# Side-chain swaps in a minibinder against a DUF4248 protein

The target was a DUF4248 domain-containing protein from a Bacteroidaceae bacterium.

Target sequence: MNRNYQFQQVVFSVPDGFKVRMYGKAELALLYFPQAANSVNARRMLMRMLVRCKECYRMLCSMGYQRGLHTFTPMMVACIVHYCGVPPD

Starting binder sequence: SLEEARKRFKRVKKVLEKLAKKIGGVDPEEIEKLVDAMIKEHAKLEGVKAYVITHSDLEKLLKEFAKTKDPEKVGKRFIEVLKERNQ

Folding the sequences together gives this model.
Amino acid sequence: MNRNYQFQQVVFSVPDGFKVRMYGKAELALLYFPQAANSVNARRMLMRMLVRCKECYRMLCSMGYQRGLHTFTPMMVACIVHYCGVPPD
Amino acid sequence: SLEEARKRFKRVKKVLEKLAKKIGGVDPEEIEKLVDAMIKEHAKLEGVKAYVITHSDLEKLLKEFAKTKDPEKVGKRFIEVLKERNQ
């Protein structure tokens, strides 16, 4: 039996109403921050939210997130929703 | 470690606590036992992998637990659900 490595696996719980799929970074940012002045501002706000949650950001990076990515994979989206909750209506 | 695993399951536990208030029949001590059983079964999985589970998946598991009160059985069912969804 493998020792401590099994405890490093992660489970993301996501509400049924949120569609887990690939999202553009600007697309997802505008969902989280619909009152942003523009997509550049929305993306900045999104990245601030993600970086402030160290657990979320570390996990995203471990899944392949890099500076300059324009899209989030479905699993990255599940991670974001798990830690940060669903975007507002 | 078990403490680290409990930290990783903290948000799943919060979802289960909310669902338990909704459906009834499961008190906080029983939720602790269920979560520990889920962690135990999850620790048996090999490799490094992320899994997605929905709140309705968790609700079904919680309803089964409310009926059976068998955390080991439901913990094993939890792993089956993870594998089915993330196949």
């Amino acid at each position: 039996m493998n020792r401590n490595y099994q405890f490093q696996q992660v489970v993301f719980s996501v509400p049924d109403g949120f569609k887990v799929r690939m999202y553009g970074k600007a697309e997802l940012a505008l969902l989280y921050f619909p009152q942003a002045a523009n997509s550049v501002n929305a993306r900045r706000m999104l990245m601030r939210m993600l970086v402030r949650c160290k657990e979320c950001y570390r996990m995203l990076c471990s899944m392949g997130y890099q500076r300059g990515l324009h899209t989030f994979t479905p699993m990255m989206v599940a991670c974001i929703v798990h830690y940060c909750g669903v975007p507002p209506d | 470690s078990l403490e680290e695993a409990r930290k990783r399951f903290k948000r799943v536990k919060k979802v289960l606590e909310k669902l338990a208030k909704k459906i009834g029949g499961v008190d906080p001590e029983e939720i602790e036992k269920l979560v520990d059983a889920m962690i135990k079964e999850h620790a048996k999985l090999e490799g490094v992998k992320a899994y997605v589970i929905t709140h309705s998946d968790l609700e079904k598991l919680l309803k089964e637990f409310a009926k059976t009160k068998d955390p080991e059985k439901v913990g094993k069912r939890f792993i089956e659900v993870l594998k089915e969804r993330n196949q």

All structures and outcomes here were computed rather than measured, and real binding may differ.

## 1. E46Y, A50G and S56D

The starting binder was the first template, meaning the best design so far. Its loop residue Glu46 hydrogen-bonded to target Gln9, strand residue Ala50 rested on target Met75, and Ser56 in helix 3 hydrogen-bonded to target Asp16.

This candidate was predicted to underperform the template by far. Tyr46 held no lasting contact, Gly50 only grazed the target, and Asp56 kept its hydrogen bond but set a negative charge beside target Asp16. Lost packing and charge repulsion could both have contributed.

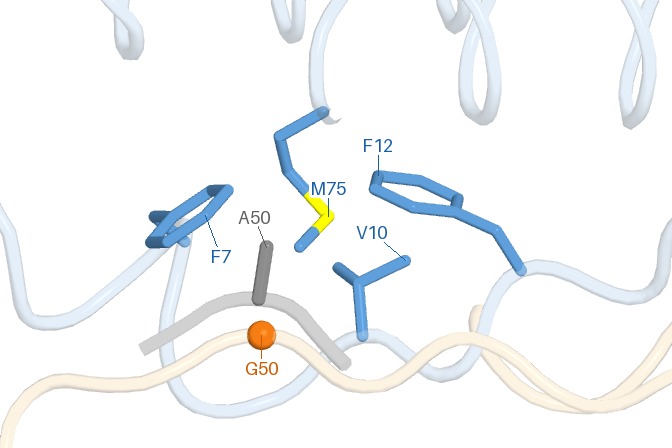
A50G near target Phe7, Val10, Phe12 and Met75, with the old side chain gray, the new one orange and target residues blue. In every panel, a dashed line is a polar contact in that particular model; the text goes by what most predictions agree on, which may be fewer bonds.

## 2. I39Y and H42Y

Both swaps lay in helix 2, where Ile39 had no steady target contact and His42 leaned on target Gln9.

Introducing them lowered predicted binding. Tyr39 stayed off the target, while Tyr42 packed on target Gln9 through Val11 and hydrogen-bonded to the backbone there. Binder Phe78, however, lost target Val11, so the new contacts may have come at the expense of existing packing.

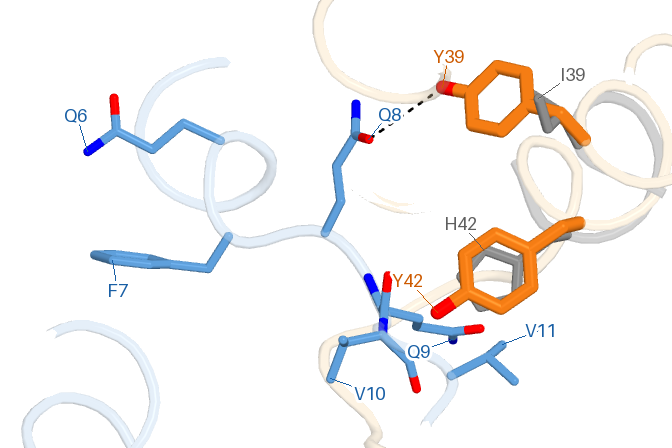
H42Y and I39Y beside target Gln6 through Val11.

## 3. K40I, H42F and K49E

Lys40 in helix 2 had no steady target contact, His42 touched target Gln9, and loop residue Lys49 paired its backbone with target Val10.

This candidate won on predicted affinity and became the template. Phe42 covered target Gln9 and Val10, Glu49 kept the backbone pairing, and Ile40 stayed clear. Binder Leu45 gained a hydrogen bond to target Gln9, and Tyr51 met target Val11 as Leu82 left it. A nonpolar ring plausibly suited the valine, though no swap was isolated.

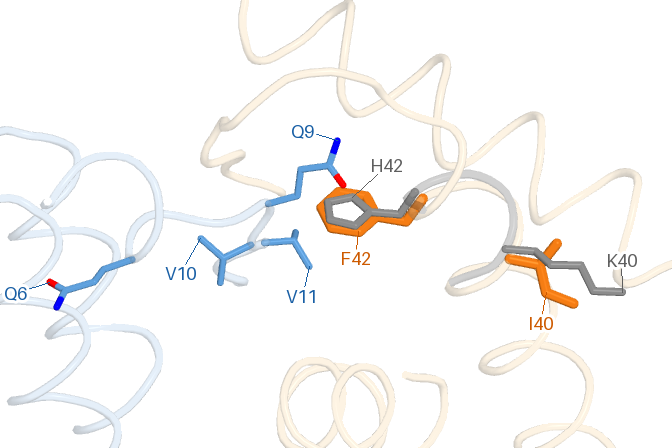
H42F and K40I with target Gln6, Gln9, Val10 and Val11.

## 4. A50Y and S56E

Ala50 now packed against target Phe7 and Met75, and Ser56 still hydrogen-bonded to target Asp16.

The pair seemed to diminish predicted affinity. Tyr50 reached target Val10, Phe12, Met63 and Met75 and hydrogen-bonded to target Ser62, but Glu56 brought a like charge against target Asp16. Repulsion may have outweighed the added packing, or the tyrosine hydroxyl may have been costly to bury.

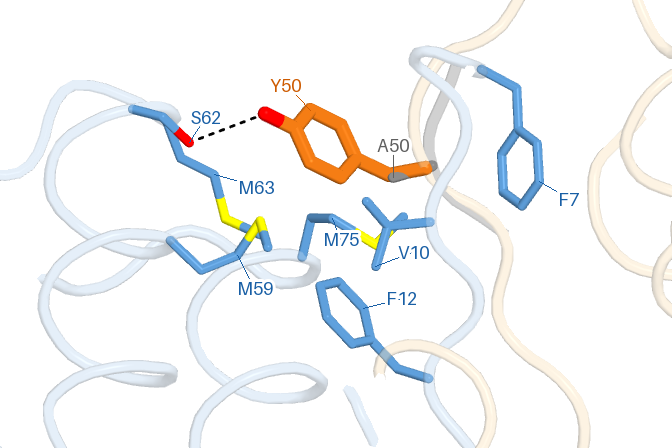
A50Y among target Phe7, Val10, Phe12, Met59, Ser62, Met63 and Met75.

## 5. V15F, E46R and Y51P

Val15 in helix 1 and Glu46 only brushed target Ser13 and Gln9, respectively. Strand residue Tyr51 packed on target Val11 and paired its backbone with target Val10 and Phe12.

The set stood far below the template in the prediction. Phe15 and Arg46 made no steady contact, and Pro51 lost the pairing with target Val10. Proline has no backbone NH to donate, so a disrupted strand pairing was a likely contributor.

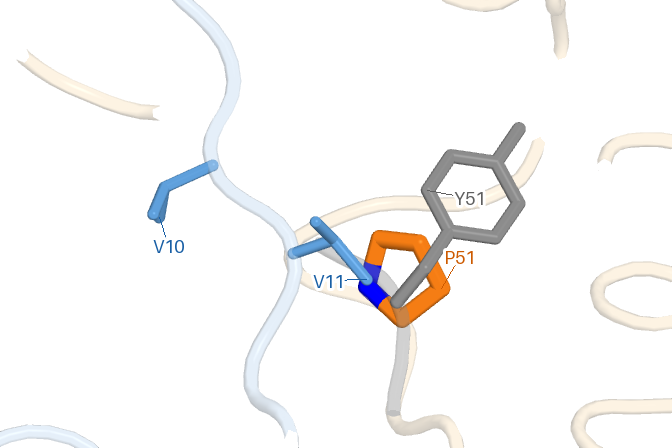
Y51P beside target Val10 and Val11.

## 6. L2F

Leu2, at the start of helix 1, had no consistent contact with the target.

Introducing L2F left predicted binding about the same, and the swap was not kept. Phe2 also stayed off the target, so its ring presumably had nothing to bury against.

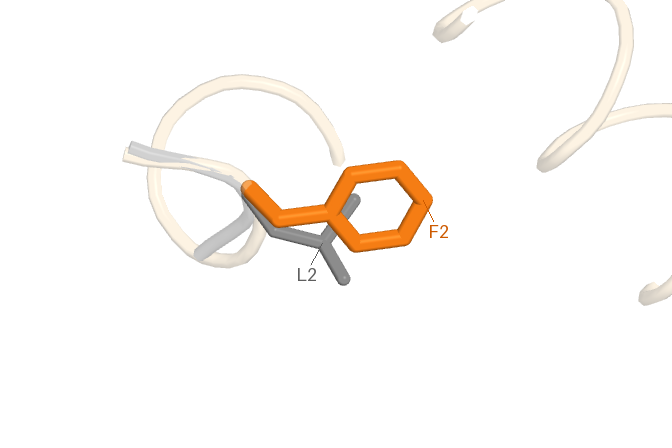
L2F, with no target residue near enough to draw.

## 7. R8Y, R11N and E49N

In helix 1, Arg8 skimmed target Gln8 and Gln9, while Arg11 lay against target His82 and Tyr83. Glu49 paired with the backbone of target Val10.

Against the template, this candidate lost on predicted affinity. Tyr8 found target Phe7 and Asn49 kept the pairing, but Asn11 reached only target His82. Asparagine may have been too short to span both target rings, although the other swaps could share the blame.

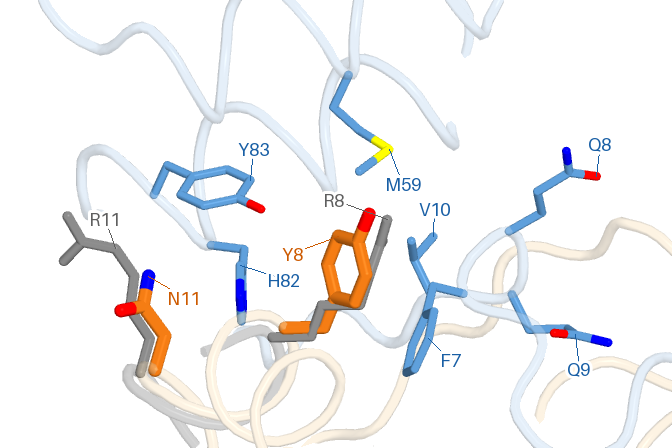
R8Y and R11N near target Phe7 through Val10, Met59, His82 and Tyr83.

## 8. F9I

Phe9 in helix 1 packed against Val11 on the target's strand.

F9I seemed to reduce computed affinity. Ile9 made only glancing contact with that valine, and new packing between binder Arg8 and target Val10 did not compensate. This lone swap suggested that the ring's reach mattered, beyond simply being hydrophobic.

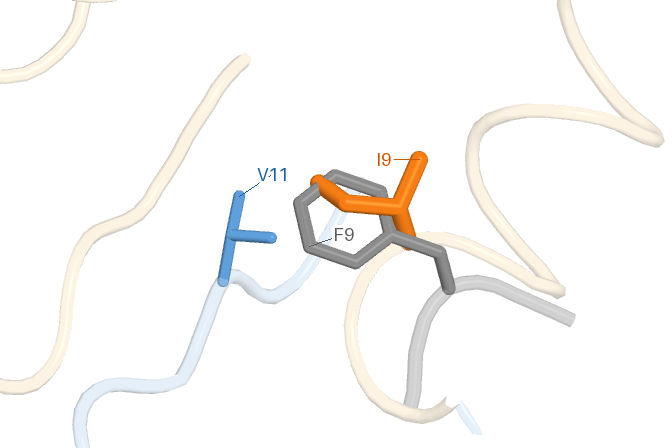
F9I beside target Val11.

## 9. F42Y, A50K and I53H

Phe42 covered target Gln9 and Val10, and Ala50 touched target Phe7 and Met75. Strand residue Ile53 packed on target Val11 and Ser13 and paired with the backbone of target Phe12 and Val14.

These swaps were predicted to underperform the template badly. No reliable binding arrangement emerged, so new contacts could not be read. Each swap added polarity at a packing position, and a charged lysine facing nonpolar residues was a plausible liability.

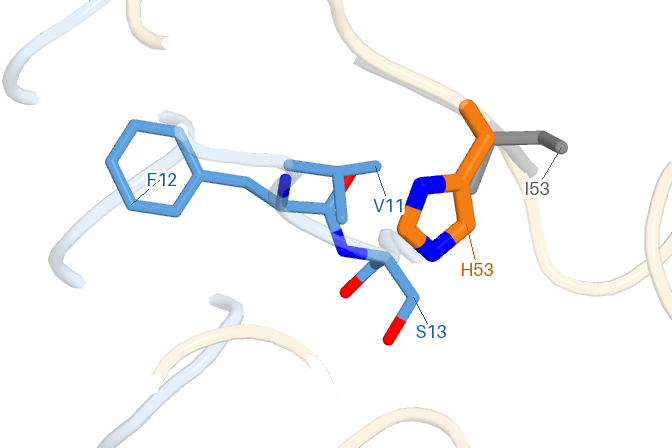
I53H near target Val11, Phe12 and Ser13, with the candidate overlaid on the template's pose.

## 10. K7S, L45F and V48I

Lys7 in helix 1 lightly touched target Glu55. In the loop, Leu45 hydrogen-bonded to target Gln9, and Val48 packed on target Phe7 and Gln8.

Introducing the three left expected binding roughly intact, and the template stayed. Ser7 remained marginal, Phe45 lost the hydrogen bond to target Gln9, and Ile48 made one instead. Binder Leu82 replaced Phe9 and Tyr51 against target Val11. Gains and losses may have cancelled.

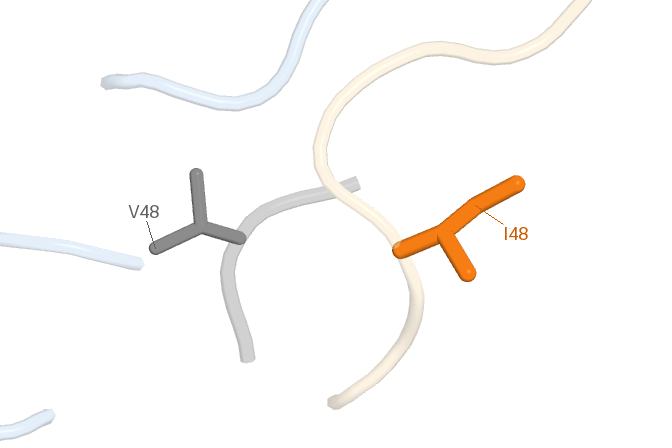
V48I, with the old binder overlaid on the new pose and no target residue close enough to show.

## 11. R8K

Arg8 had only passing contact with target Gln8 and Gln9.

The R8K candidate roughly tied on predicted affinity and was not adopted. Lys8 hydrogen-bonded to target Gln8, but such a bond in a flexible loop probably did little more than replace one to water.

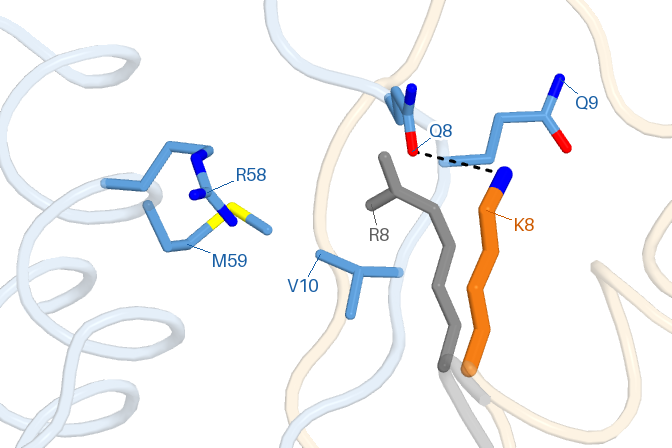
R8K near target Gln8, Gln9, Val10, Arg58 and Met59.

## 12. A50F

Ala50 offered only a methyl group to target Phe7 and Met75.

A50F seemed to enhance predicted affinity, and this candidate became the template. Phe50 packed among target Val10, Phe12, Met63 and Met75, while binder Ala5 and Arg8 engaged target Phe7. The ring probably filled a nonpolar pocket between the target's strand and helices. Tyr50 had reached the same residues in a losing candidate, but with a hydroxyl and alongside S56E.

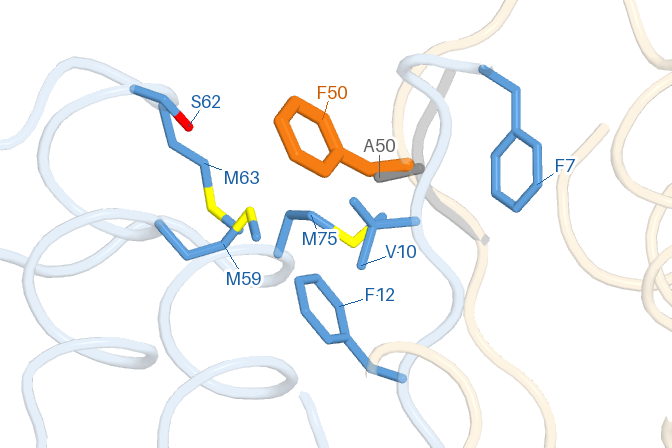
A50F among target Phe7, Val10, Phe12, Met59, Ser62, Met63 and Met75.

## 13. R11M and I39A

Arg11 rested on target His82 and Tyr83, and Ile39 just reached target Phe7.

The pair was predicted to fall far short of the template. Met11 still touched both target rings and Ala39 lost only a faint contact, so the contacts did not explain a drop this large. Arginine's charge may have mattered, since it had formed a salt bridge with target Glu55 in the starting design. Alternatively, Ile39 may have supported the binder's fold.

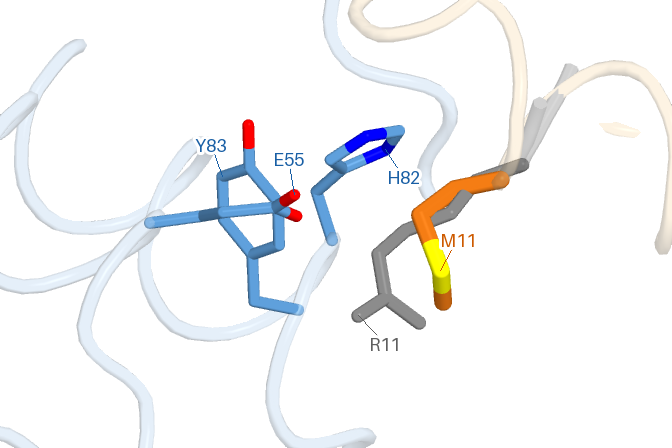
R11M near target Glu55, His82 and Tyr83.

## 14. E49D, F50I and Y51K

Glu49 paired with target Val10, and Phe50 occupied the nonpolar pocket. Tyr51 packed on target Gln9 and Val11 and paired with target Val10 and Phe12.

Introducing these swaps sharply lowered predicted binding, and the binder could not be placed with confidence. Removing neighboring aromatic rings probably stripped the strand of much of its packing, though the swaps' separate effects remained unknown.

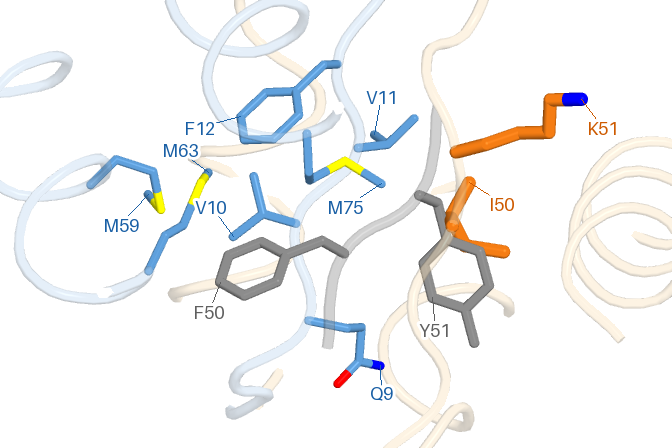
F50I and Y51K near target Gln9 through Phe12, Met59, Met63 and Met75, with the candidate overlaid on the template's pose.

## 15. V48K and V52I

Val48 by now only grazed target Gln9, while strand residue Val52 packed on target Val14 and Met75.

This candidate won on computed affinity and became the template. Lys48 stayed peripheral, and Ile52 packed on target Met75 and Ala78. Isoleucine retains valine's strand-friendly branching and may have fitted the target helix more snugly, although lysine on an exposed loop could also have helped.

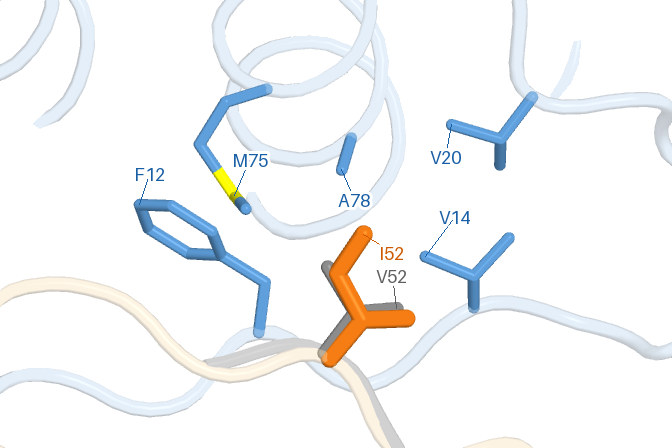
V52I among target Phe12, Val14, Val20, Met75 and Ala78.

## 16. R11H and E49G

Arg11 still lay on target His82 and Tyr83, and Glu49 still paired with target Val10.

Together the swaps seemed to weaken predicted affinity. His11 and Gly49 preserved those contacts, leaving no visible explanation. Losing the positive charge would fit the earlier candidates at position 11, but glycine could also have loosened the loop leading into the strand.

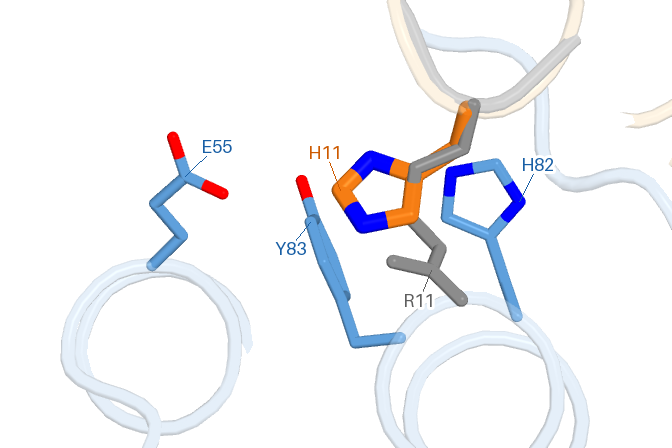
R11H near target Glu55, His82 and Tyr83.

## 17. I53V

Ile53 packed on target Val11 and Ser13 and paired with the backbone of target Phe12 and Val14.

I53V was predicted to roughly match the template, which was retained. Val53 kept all these contacts, suggesting that a branched nonpolar side chain sufficed without the extra carbon.

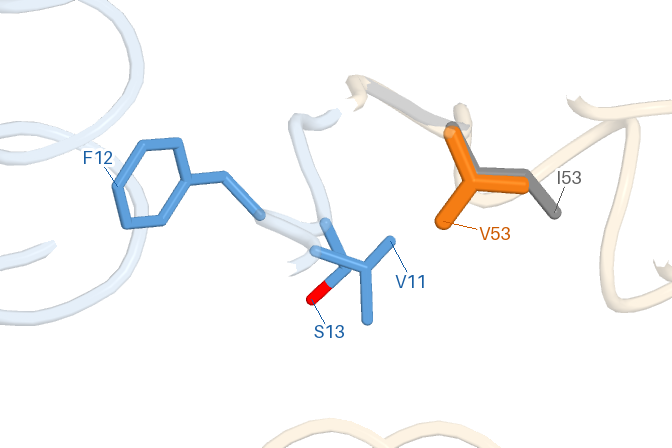
I53V beside target Val11, Phe12 and Ser13.

## 18. L2N and S56Y

Leu2 now packed on target Tyr5, and Ser56 hydrogen-bonded to target Asp16.

Introducing the pair left predicted binding about level, so neither was carried forward. Asn2 kept the packing and added hydrogen bonds to the backbone of target Arg3 and Tyr5. Tyr56 kept its bond to target Asp16, but binder Thr54 lost its own. These changes at the rim may have offset each other.

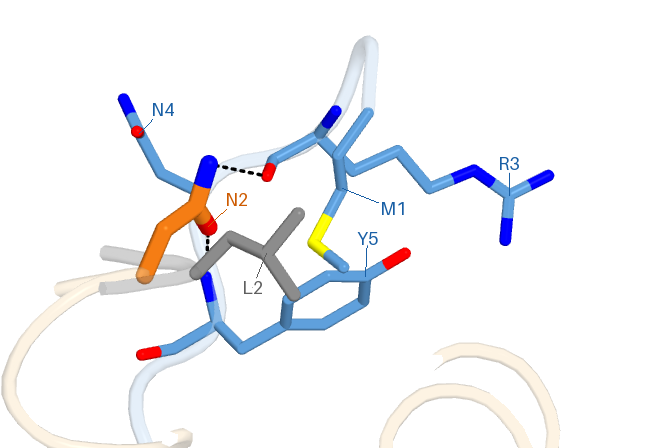
L2N beside target Met1, Arg3, Asn4 and Tyr5.

## The resulting design and what the target wanted

Candidate 15 was the best overall, carrying K40I, H42F, V48K, K49E, A50F and V52I. It was predicted to bind far better than the start, with a confidently modelled interface.

Final binder sequence: SLEEARKRFKRVKKVLEKLAKKIGGVDPEEIEKLVDAMIIEFAKLEGKEFYIITHSDLEKLLKEFAKTKDPEKVGKRFIEVLKERNQ

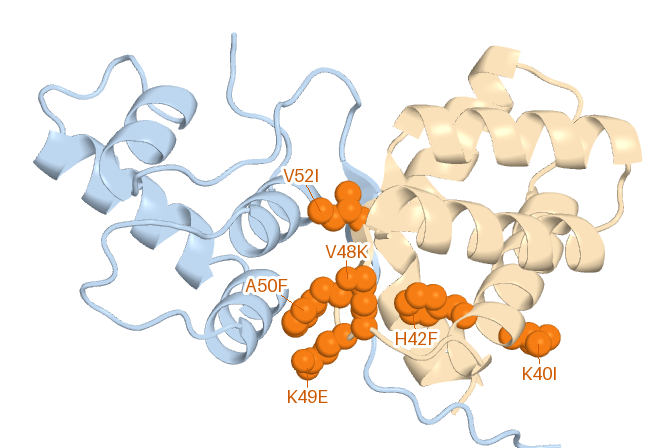
The final complex, with the target pale blue, the binder pale orange and side chains that differ from the start as orange spheres.

The predictions favored an unbroken backbone pairing of binder residues 49 to 55 with target Val10 through Val14, reinforced by nonpolar packing. The clearest gain was phenylalanine at binder position 50, finally set against target Phe12, Met59, Met63 and Met75. Isoleucine at 52 appeared to suit target Met75 and Ala78, while 53 accepted isoleucine or valine. Binder Phe9, Phe42 and Tyr51 gathered aromatic rings around target Val11, though only Phe9 was tested alone.

The predictions also favored keeping binder Arg11 against target His82 and Tyr83, and a neutral residue at binder position 56 near target Asp16. They argued against proline at 51, glycine or lysine at 50, tyrosine at 42 and acids at 56. Those warnings, like the preference for Arg11, came from combined swaps and remained inferences.